Antibody Fv variants against a Haloferacaceae arsenate reductase

The target was an arsenate reductase (glutaredoxin) from Haloferacaceae, possibly a single domain of the protein. Its site combined helical surfaces rich in charged side chains with an adjoining loop.

Target sequence: MVDYVKLGFVCVQNAGRSQMSVAFAKRERKERGLEDKVEVLTGGTHPADEVHPEVVEAMQEVGIDISTQEPQEVSTGELNECDVVATMGCSTLELDADVEVRDWALDDPHGQDMETVRAIRDEIEQRVTDLFDEYVSE

Starting Fv: VH: EVQLVESGAEVKKPGSSVKVSCKASGGTFRDFVLSWVRQAPGQGLEWMGRIIIKFGTTRYAQKFQGRVTITADESTSTAYMELSSLRSEDTAVYYCAREVPLGITFYIYYWGQGTTVTVSS VL: QSALTQPASVSGSLGQSVTISCTGTSSDVRRNNYVSWYQQHPGKAPNLMIYDTNRASGVSNRFSGSKSGNTASLTISGLQAEDEADYYCSSLIRSGDFVFGGGTKLTVL

Predicted starting complex, target first:
Amino acid sequence: MVDYVKLGFVCVQNAGRSQMSVAFAKRERKERGLEDKVEVLTGGTHPADEVHPEVVEAMQEVGIDISTQEPQEVSTGELNECDVVATMGCSTLELDADVEVRDWALDDPHGQDMETVRAIRDEIEQRVTDLFDEYVSE
Amino acid sequence: EVQLVESGAEVKKPGSSVKVSCKASGGTFRDFVLSWVRQAPGQGLEWMGRIIIKFGTTRYAQKFQGRVTITADESTSTAYMELSSLRSEDTAVYYCAREVPLGITFYIYYWGQGTTVTVSS
Amino acid sequence: QSALTQPASVSGSLGQSVTISCTGTSSDVRRNNYVSWYQQHPGKAPNLMIYDTNRASGVSNRFSGSKSGNTASLTISGLQAEDEADYYCSSLIRSGDFVFGGGTKLTVL
Repeated sequence: MVDYVKLGFVCVQNAGRSQMSVAFAKRERKERGLEDKVEVLTGGTHPADEVHPEVVEAMQEVGIDISTQEPQEVSTGELNECDVVATMGCSTLELDADVEVRDWALDDPHGQDMETVRAIRDEIEQRVTDLFDEYVSE
Repeated sequence: EVQLVESGAEVKKPGSSVKVSCKASGGTFRDFVLSWVRQAPGQGLEWMGRIIIKFGTTRYAQKFQGRVTITADESTSTAYMELSSLRSEDTAVYYCAREVPLGITFYIYYWGQGTTVTVSS
Repeated sequence: QSALTQPASVSGSLGQSVTISCTGTSSDVRRNNYVSWYQQHPGKAPNLMIYDTNRASGVSNRFSGSKSGNTASLTISGLQAEDEADYYCSSLIRSGDFVFGGGTKLTVL
């Protein structure tokens, strides 16, 4: 039986990679009927003012609206409450030993052409899908 | 509040093009995502494509790729759908419709009144 | 063929209930697809009734949506004469396209 689990998705600005990651995670959670079992958290170490426009566009192309998401700061205390934390382009976080950390070494989509942004988006979608398959494959 | 008003009925010859307009009101046009959907007489609904107005990004159903062009003019709050190389089977009512984010995804929510396009020789 | 399959017609008597099914038949349809339902009276534009399993604003509670596996269902209870219309399901598929089912003609007897 799947117990309650908390997943964290963090990058520097919380305006690109981690926003795409949490959005795909929310979609997977809903598609699998796991709203009562899976909690998701996202944030940045130095959040931007808004989600990057190229990221909003790329996500809208696949039917996901993140235009109203606000980048937010996340504390080490909040991340230490997660079971799994995926980090994206920031490797300096020191988390408690019982937190499983996954380093998703993903390129920063900010300022890239849309072909590159879409490629990063598609890789993130796959990693989120794999995470859910791996963790909740029962 | 959201209103989509389409241009009037048109009669066209095979091989020509038609350009249907859709004037939008009741919101911030730049934030709209507008779809075009057609319905041939006695037939079902058929999605043709969309424009994401903020980004100018279009997507077309494969059946219409190469014949359909969807555009928008922010200064007049009007979207356009142009269908080229018209055939008799393009005779249909053409709807513009607004996609609305609800929850984590989008649904076609507001509809124009439809524009009848008749293609006859 | 549409990626969404509906029966061509259904009928019911005044005051009874009917259910219209919508089944995903393509690998492009996501597992727990986000299906919407539209009512269309003759000569009118379609009107959104259900998105996912929620009623659209102003829609009677006689209309309800449900889903199980690849099948979404629209149930109309307490049938009234004005319910006689065509009903379409629709879904946003992984490519980013919307697709519509073939439509179901509801006759109220």

Numbering runs sequentially along each chain. All structures and changes in binding described here were computed, and none was measured.

One target helix presented K26, R27, E28, K30, E31 and R32, while another carried E57, Q60 and E61 and led into the loop at G63, I64 and D65. In the starting model, the light chain mainly faced the first helix, and the heavy chain covered the second helix and the loop. Each mutant was made from the incumbent, the best design at that point, and compared with it.

1. Heavy-chain F55->R/F106->L replaced two aromatic residues: F55 in CDR-H2 lay against target V56 and E57, and F106 in CDR-H3 covered target Q60, G63, I64 and D65. Predicted engagement of the target waned sharply, and the starting design remained the incumbent. The mutant could not be placed reliably on the target. Losing flat packing surfaces may have hurt, but the edits' effects could not be separated.

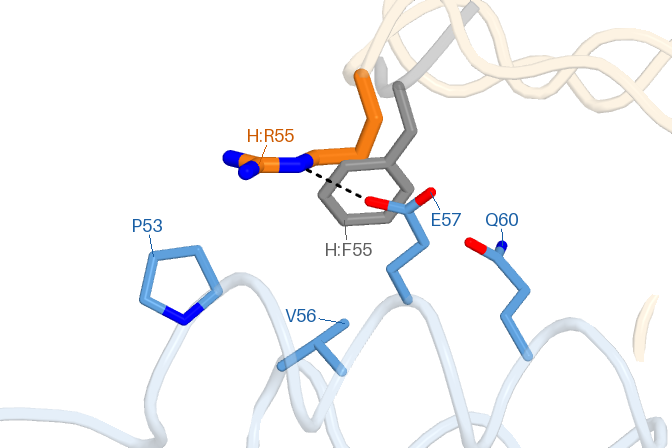
Heavy-chain F55->R, with the old side chain in gray, the new one in orange and target P53, V56, E57 and Q60 in blue. In every panel, a dashed line is a polar contact in that particular model; the description keeps to bonds found in a majority of the models.

2. Heavy-chain F55->Y added a hydroxyl to the ring that rested on target V56 and E57. Once it was in the sequence, computed affinity was much lower, and the edit was dropped. No dependable model of the complex emerged. The hydroxyl may have lacked room or a hydrogen-bond partner, so an aromatic ring alone was apparently not enough.

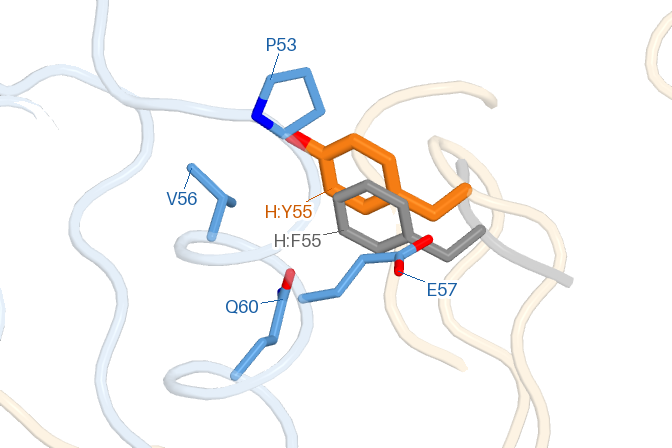
Heavy-chain F55->Y beside target P53, V56, E57 and Q60.

3. Heavy-chain V33->A/P101->N changed a CDR-H1 valine that grazed target Q60 and a CDR-H3 proline seated against target D65. When we introduced the pair, we saw far looser predicted binding and kept the incumbent. The mutant's position on the target was uncertain. Proline restricts the backbone, so its loss may have relaxed CDR-H3, although the smaller residue at position 33 could also have mattered.

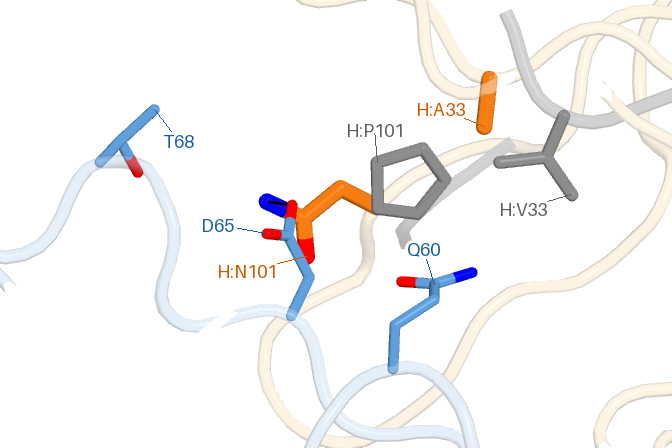
Heavy-chain V33->A/P101->N with target Q60, D65 and T68.

4. Light-chain N33->A shortened a CDR-L1 residue that had no persistent contact with the target. Modelled engagement intensified greatly, and this mutant became the incumbent. A33 settled against target K30 and E31, and light-chain R94 gained packing against target R27. Light-chain R30 moved away from the like charge of R27, while both it and light-chain N32 gave up close packing with E31. A methyl group probably suited the aliphatic stems of K30 and E31 better than a polar amide, letting CDR-L1 reseat.

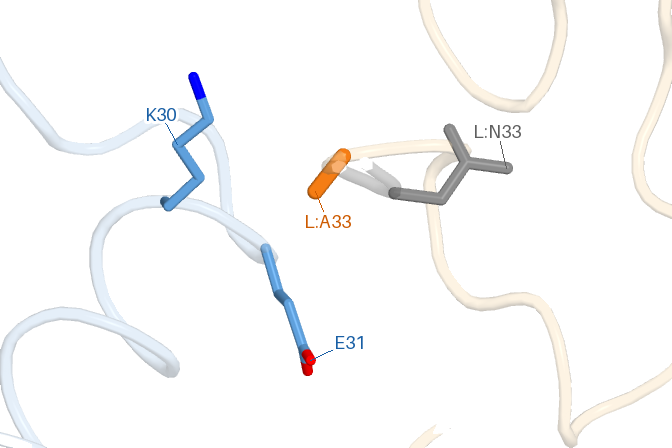
Light-chain N33->A near target K30 and E31, with the previous binder superimposed on the new pose.

5. Light-chain R30->G/F98->Y removed an arginine that now only brushed target E31 and R32, and altered a CDR-L3 residue with no lasting target contact. With both in the sequence, expected affinity was essentially unchanged, so the incumbent stayed. G30 still skimmed E31, Y98 remained out of contact, and heavy-chain I104 lost its packing with target K26. The arginine side chain seemed to contribute little on balance.

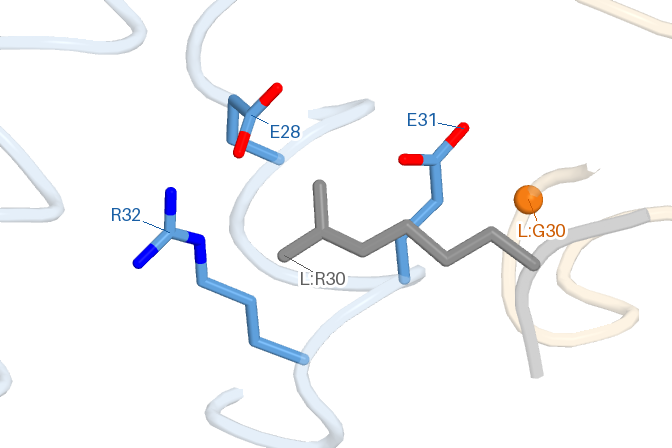
Light-chain R30->G with target E28, E31 and R32.

6. Light-chain R31->E/Y34->R reversed a charge at the fringe of target E31 and R32 and replaced a tyrosine lying across target R27 and K30. Introducing them gave much looser predicted binding, and neither was kept. The bound arrangement was too uncertain to interpret. Either edit could have caused repulsion, by bringing a carboxylate near target E31 or an arginine near target R27 and K30.

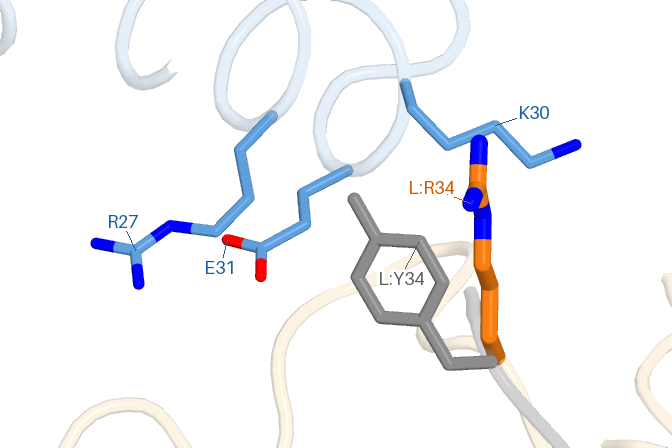
Light-chain Y34->R beside target R27, K30 and E31.

7. Heavy-chain F55->M/light-chain S95->N exchanged the ring against target E57 and a CDR-L3 serine in glancing contact with target E61. Computed engagement waned, and the incumbent stood. M55 still met E57 and N95 still grazed E61, but light-chain A33 lost its packing with target K30. Flexible methionine may have been an imperfect substitute for a rigid ring, though neither edit was tested alone.

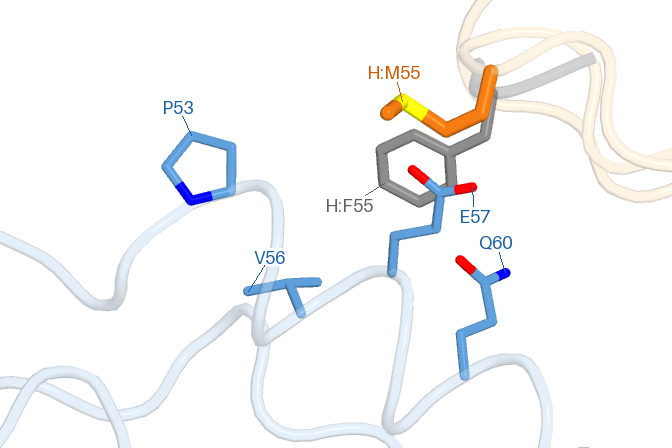
Heavy-chain F55->M with target P53, V56, E57 and Q60.

8. Heavy-chain P101->K put a positive charge where proline had rested against target D65. Once lysine was in place, predicted affinity was far lower, and the edit was set aside. Yet K101 formed a salt bridge with D65, heavy-chain I52 reached target E61, and light-chain R94 hydrogen-bonded to target T129. Meanwhile, heavy-chain I104 and F106 lost packing with target K26 and I64, respectively. The likeliest reading was that proline's shaping of CDR-H3 was worth more than the added charge pair.

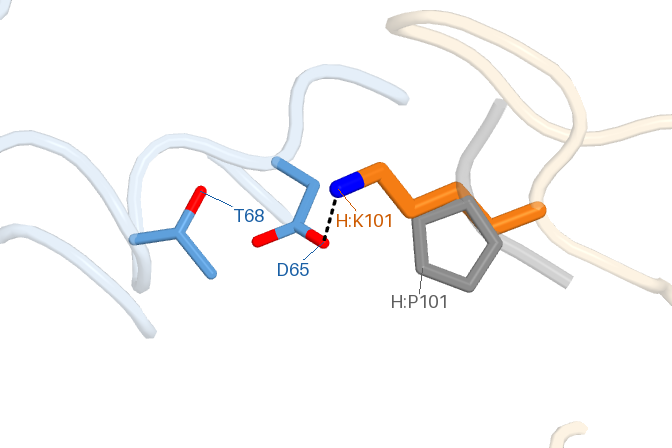
Heavy-chain P101->K near target D65 and T68.

9. Light-chain Y34->S kept a hydroxyl but removed the ring that spanned target R27 and K30. When we introduced it, modelled binding became far looser, and the incumbent was retained. No trustworthy placement was obtained. Since serine added no charge, the result suggested that the ring itself mattered, probably as a broad surface for those long basic side chains.

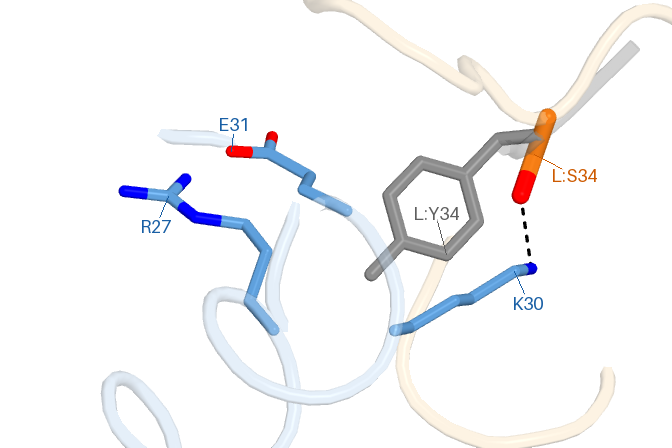
Light-chain Y34->S beside target R27, K30 and E31.

10. Light-chain A33->V/R94->Y enlarged the alanine against target K30 and E31 and replaced a CDR-L3 arginine that, in the incumbent, lay along target R27 and formed salt bridges with target E28 and E31. Predicted engagement fell steeply, and both edits were discarded. V33 kept the alanine's partners, while Y94 touched R27 and E31 and hydrogen-bonded to E31. Heavy-chain I104 lost its packing with target K26. The missing salt bridges plausibly outweighed any relief from repulsion by R27, but crowding by valine could not be excluded.

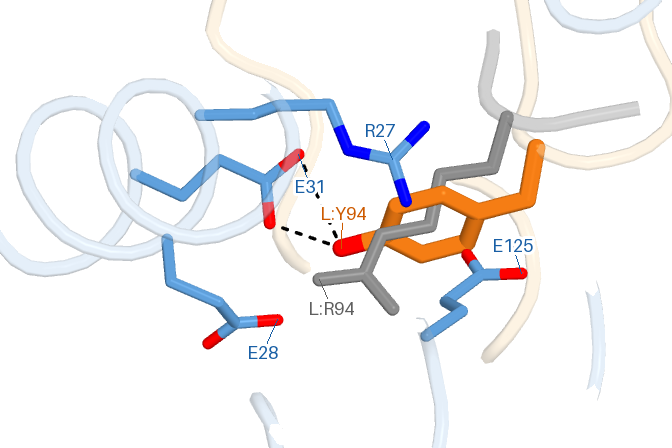
Light-chain R94->Y with target R27, E28, E31 and E125.

11. Heavy-chain I104->N/light-chain I93->L changed two isoleucines. The first leaned on target K26 and R27 and shared a backbone hydrogen bond with target D65, and the second had no regular target contact. With these edits in the sequence, computed affinity was higher, and the mutant became the incumbent. N104 kept the backbone bond but shed the packing, and L93 lightly touched target V62. A polar residue may have suited the charged surroundings of position 104, but the contacts did not clearly explain the gain or assign it to either edit.

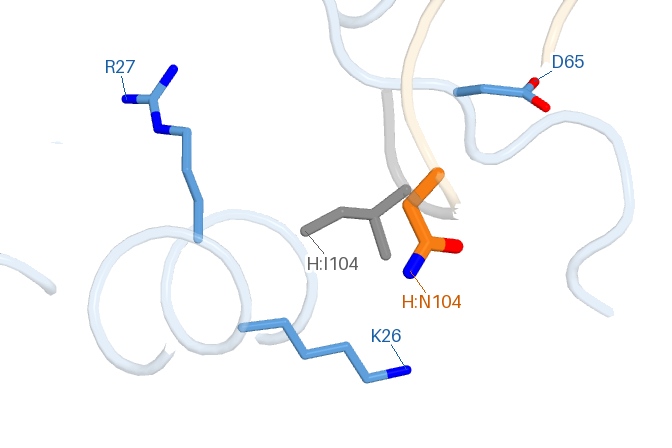
Heavy-chain I104->N near target K26, R27 and D65.

12. Heavy-chain R30->S/light-chain A56->P altered CDR-H1 and CDR-L2 residues, neither in sustained contact with the target. When we introduced them, predicted binding held about steady, and the incumbent remained. The new residues also stayed clear of the interface, which probably explained the tolerance.

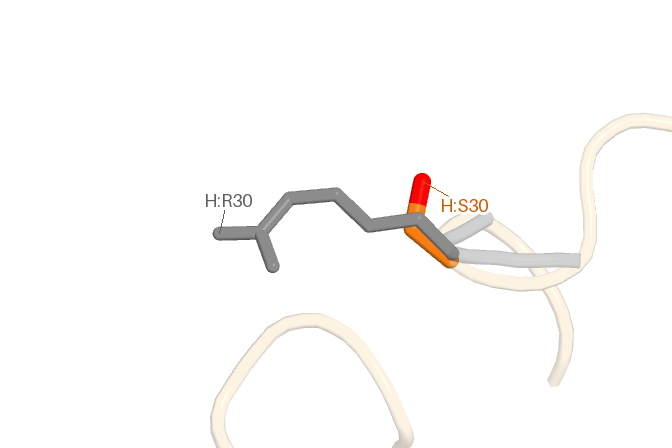
Heavy-chain R30->S, with no target residue near enough to be drawn.

13. Heavy-chain F55->L/F106->Y replaced the ring on target E57 and added a hydroxyl to the ring over target Q60, G63, I64 and D65. Modelled engagement waned severely, and the pair was not carried forward. L55 contacted target E57 and E61, and Y106 retained the phenylalanine's partners. Heavy-chain I52 also reached E61, while light-chain R94 approached the like charge of target R32. The contacts explained little, though that repulsion, a poorly accommodated hydroxyl or the missing ring could each have contributed.

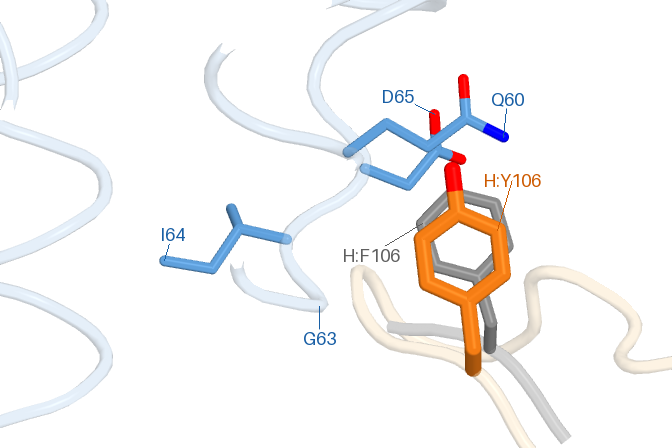
Heavy-chain F106->Y with target Q60, G63, I64 and D65.

14. Heavy-chain F106->W enlarged the ring that covered target Q60, G63, I64 and D65. Once tryptophan was present, expected affinity was much lower, leaving the incumbent in place. W106 still met Q60, G63 and D65 but no longer rested against I64. The bulkier indole probably could not sit as snugly against the loop.

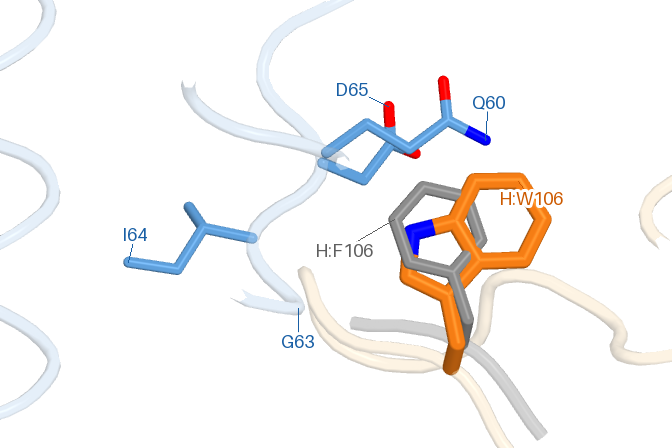
Heavy-chain F106->W with target Q60, G63, I64 and D65.

15. Heavy-chain T105->I/light-chain N32->I replaced a threonine hydrogen-bonded to the backbone of target G63 and an asparagine without a consistent target contact. Introducing both gave tighter predicted binding, and this mutant became the incumbent. I105 only skimmed target G63 and I64, and I32 stayed off the target. However, heavy-chain F106 gained a backbone-to-backbone hydrogen bond with G63, heavy-chain N104 added a bond to the backbone of target D65, and heavy-chain I52 met target E61. CDR-H3 may have aligned more closely with the target loop, though neither edit could be credited alone.

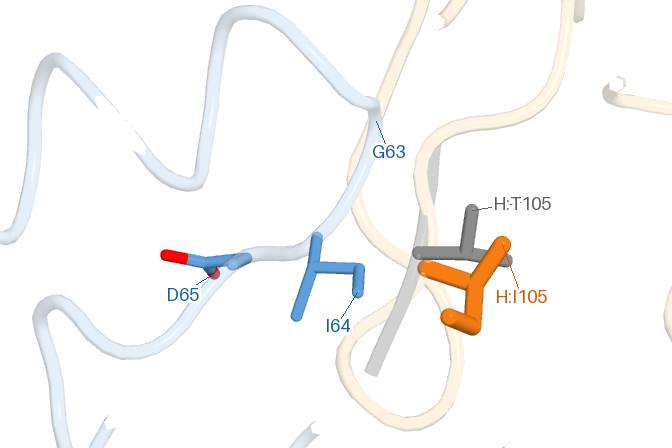
Heavy-chain T105->I beside target G63, I64 and D65.

The best design overall was mutant 15, carrying heavy-chain I104->N/T105->I and light-chain N32->I/N33->A/I93->L. Its predicted binding was far better than that of the starting design, and its interface was modelled with confidence.

Final Fv: VH: EVQLVESGAEVKKPGSSVKVSCKASGGTFRDFVLSWVRQAPGQGLEWMGRIIIKFGTTRYAQKFQGRVTITADESTSTAYMELSSLRSEDTAVYYCAREVPLGNIFYIYYWGQGTTVTVSS VL: QSALTQPASVSGSLGQSVTISCTGTSSDVRRIAYVSWYQQHPGKAPNLMIYDTNRASGVSNRFSGSKSGNTASLTISGLQAEDEADYYCSSLLRSGDFVFGGGTKLTVL

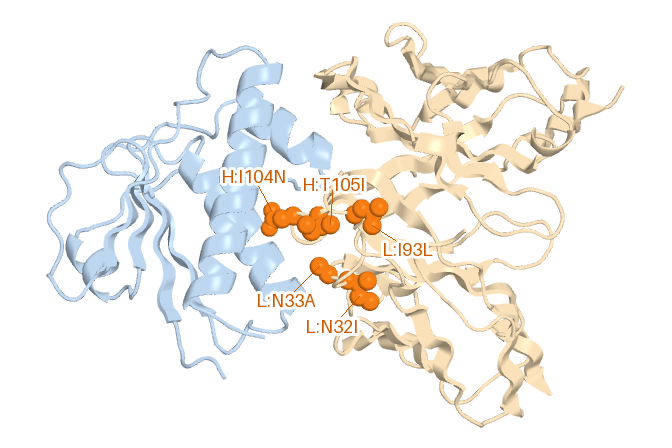
The whole final complex, with the target in pale blue, the binder in pale orange and side chains that differ from the start as orange spheres.

At the target loop and the helix leading into it, the predictions favored close fit and backbone hydrogen bonding. Heavy-chain F106 covered target Q60 and G63 through D65, heavy-chain P101 rested on D65, and heavy-chain F55 and I52 lined target E57, Q60 and E61. Phenylalanine was preferred at both 55 and 106, and proline at 101. Heavy-chain N104, bonded to the D65 backbone, and its neighbor I105 belonged to favored designs, but each arrived with a light-chain partner edit.

On the other helix, the predictions favored a small light-chain A33 against target K30 and E31 and an aromatic light-chain Y34 across target R27 and K30. The best model also kept light-chain D52 paired with target K30 and light-chain R94 with target E28 and E31, although neither position was tested alone. The clearest things to avoid were tyrosine at heavy-chain 55, tryptophan at heavy-chain 106, loss of the ring at light-chain 34, and trading heavy-chain P101 for a lysine salt bridge.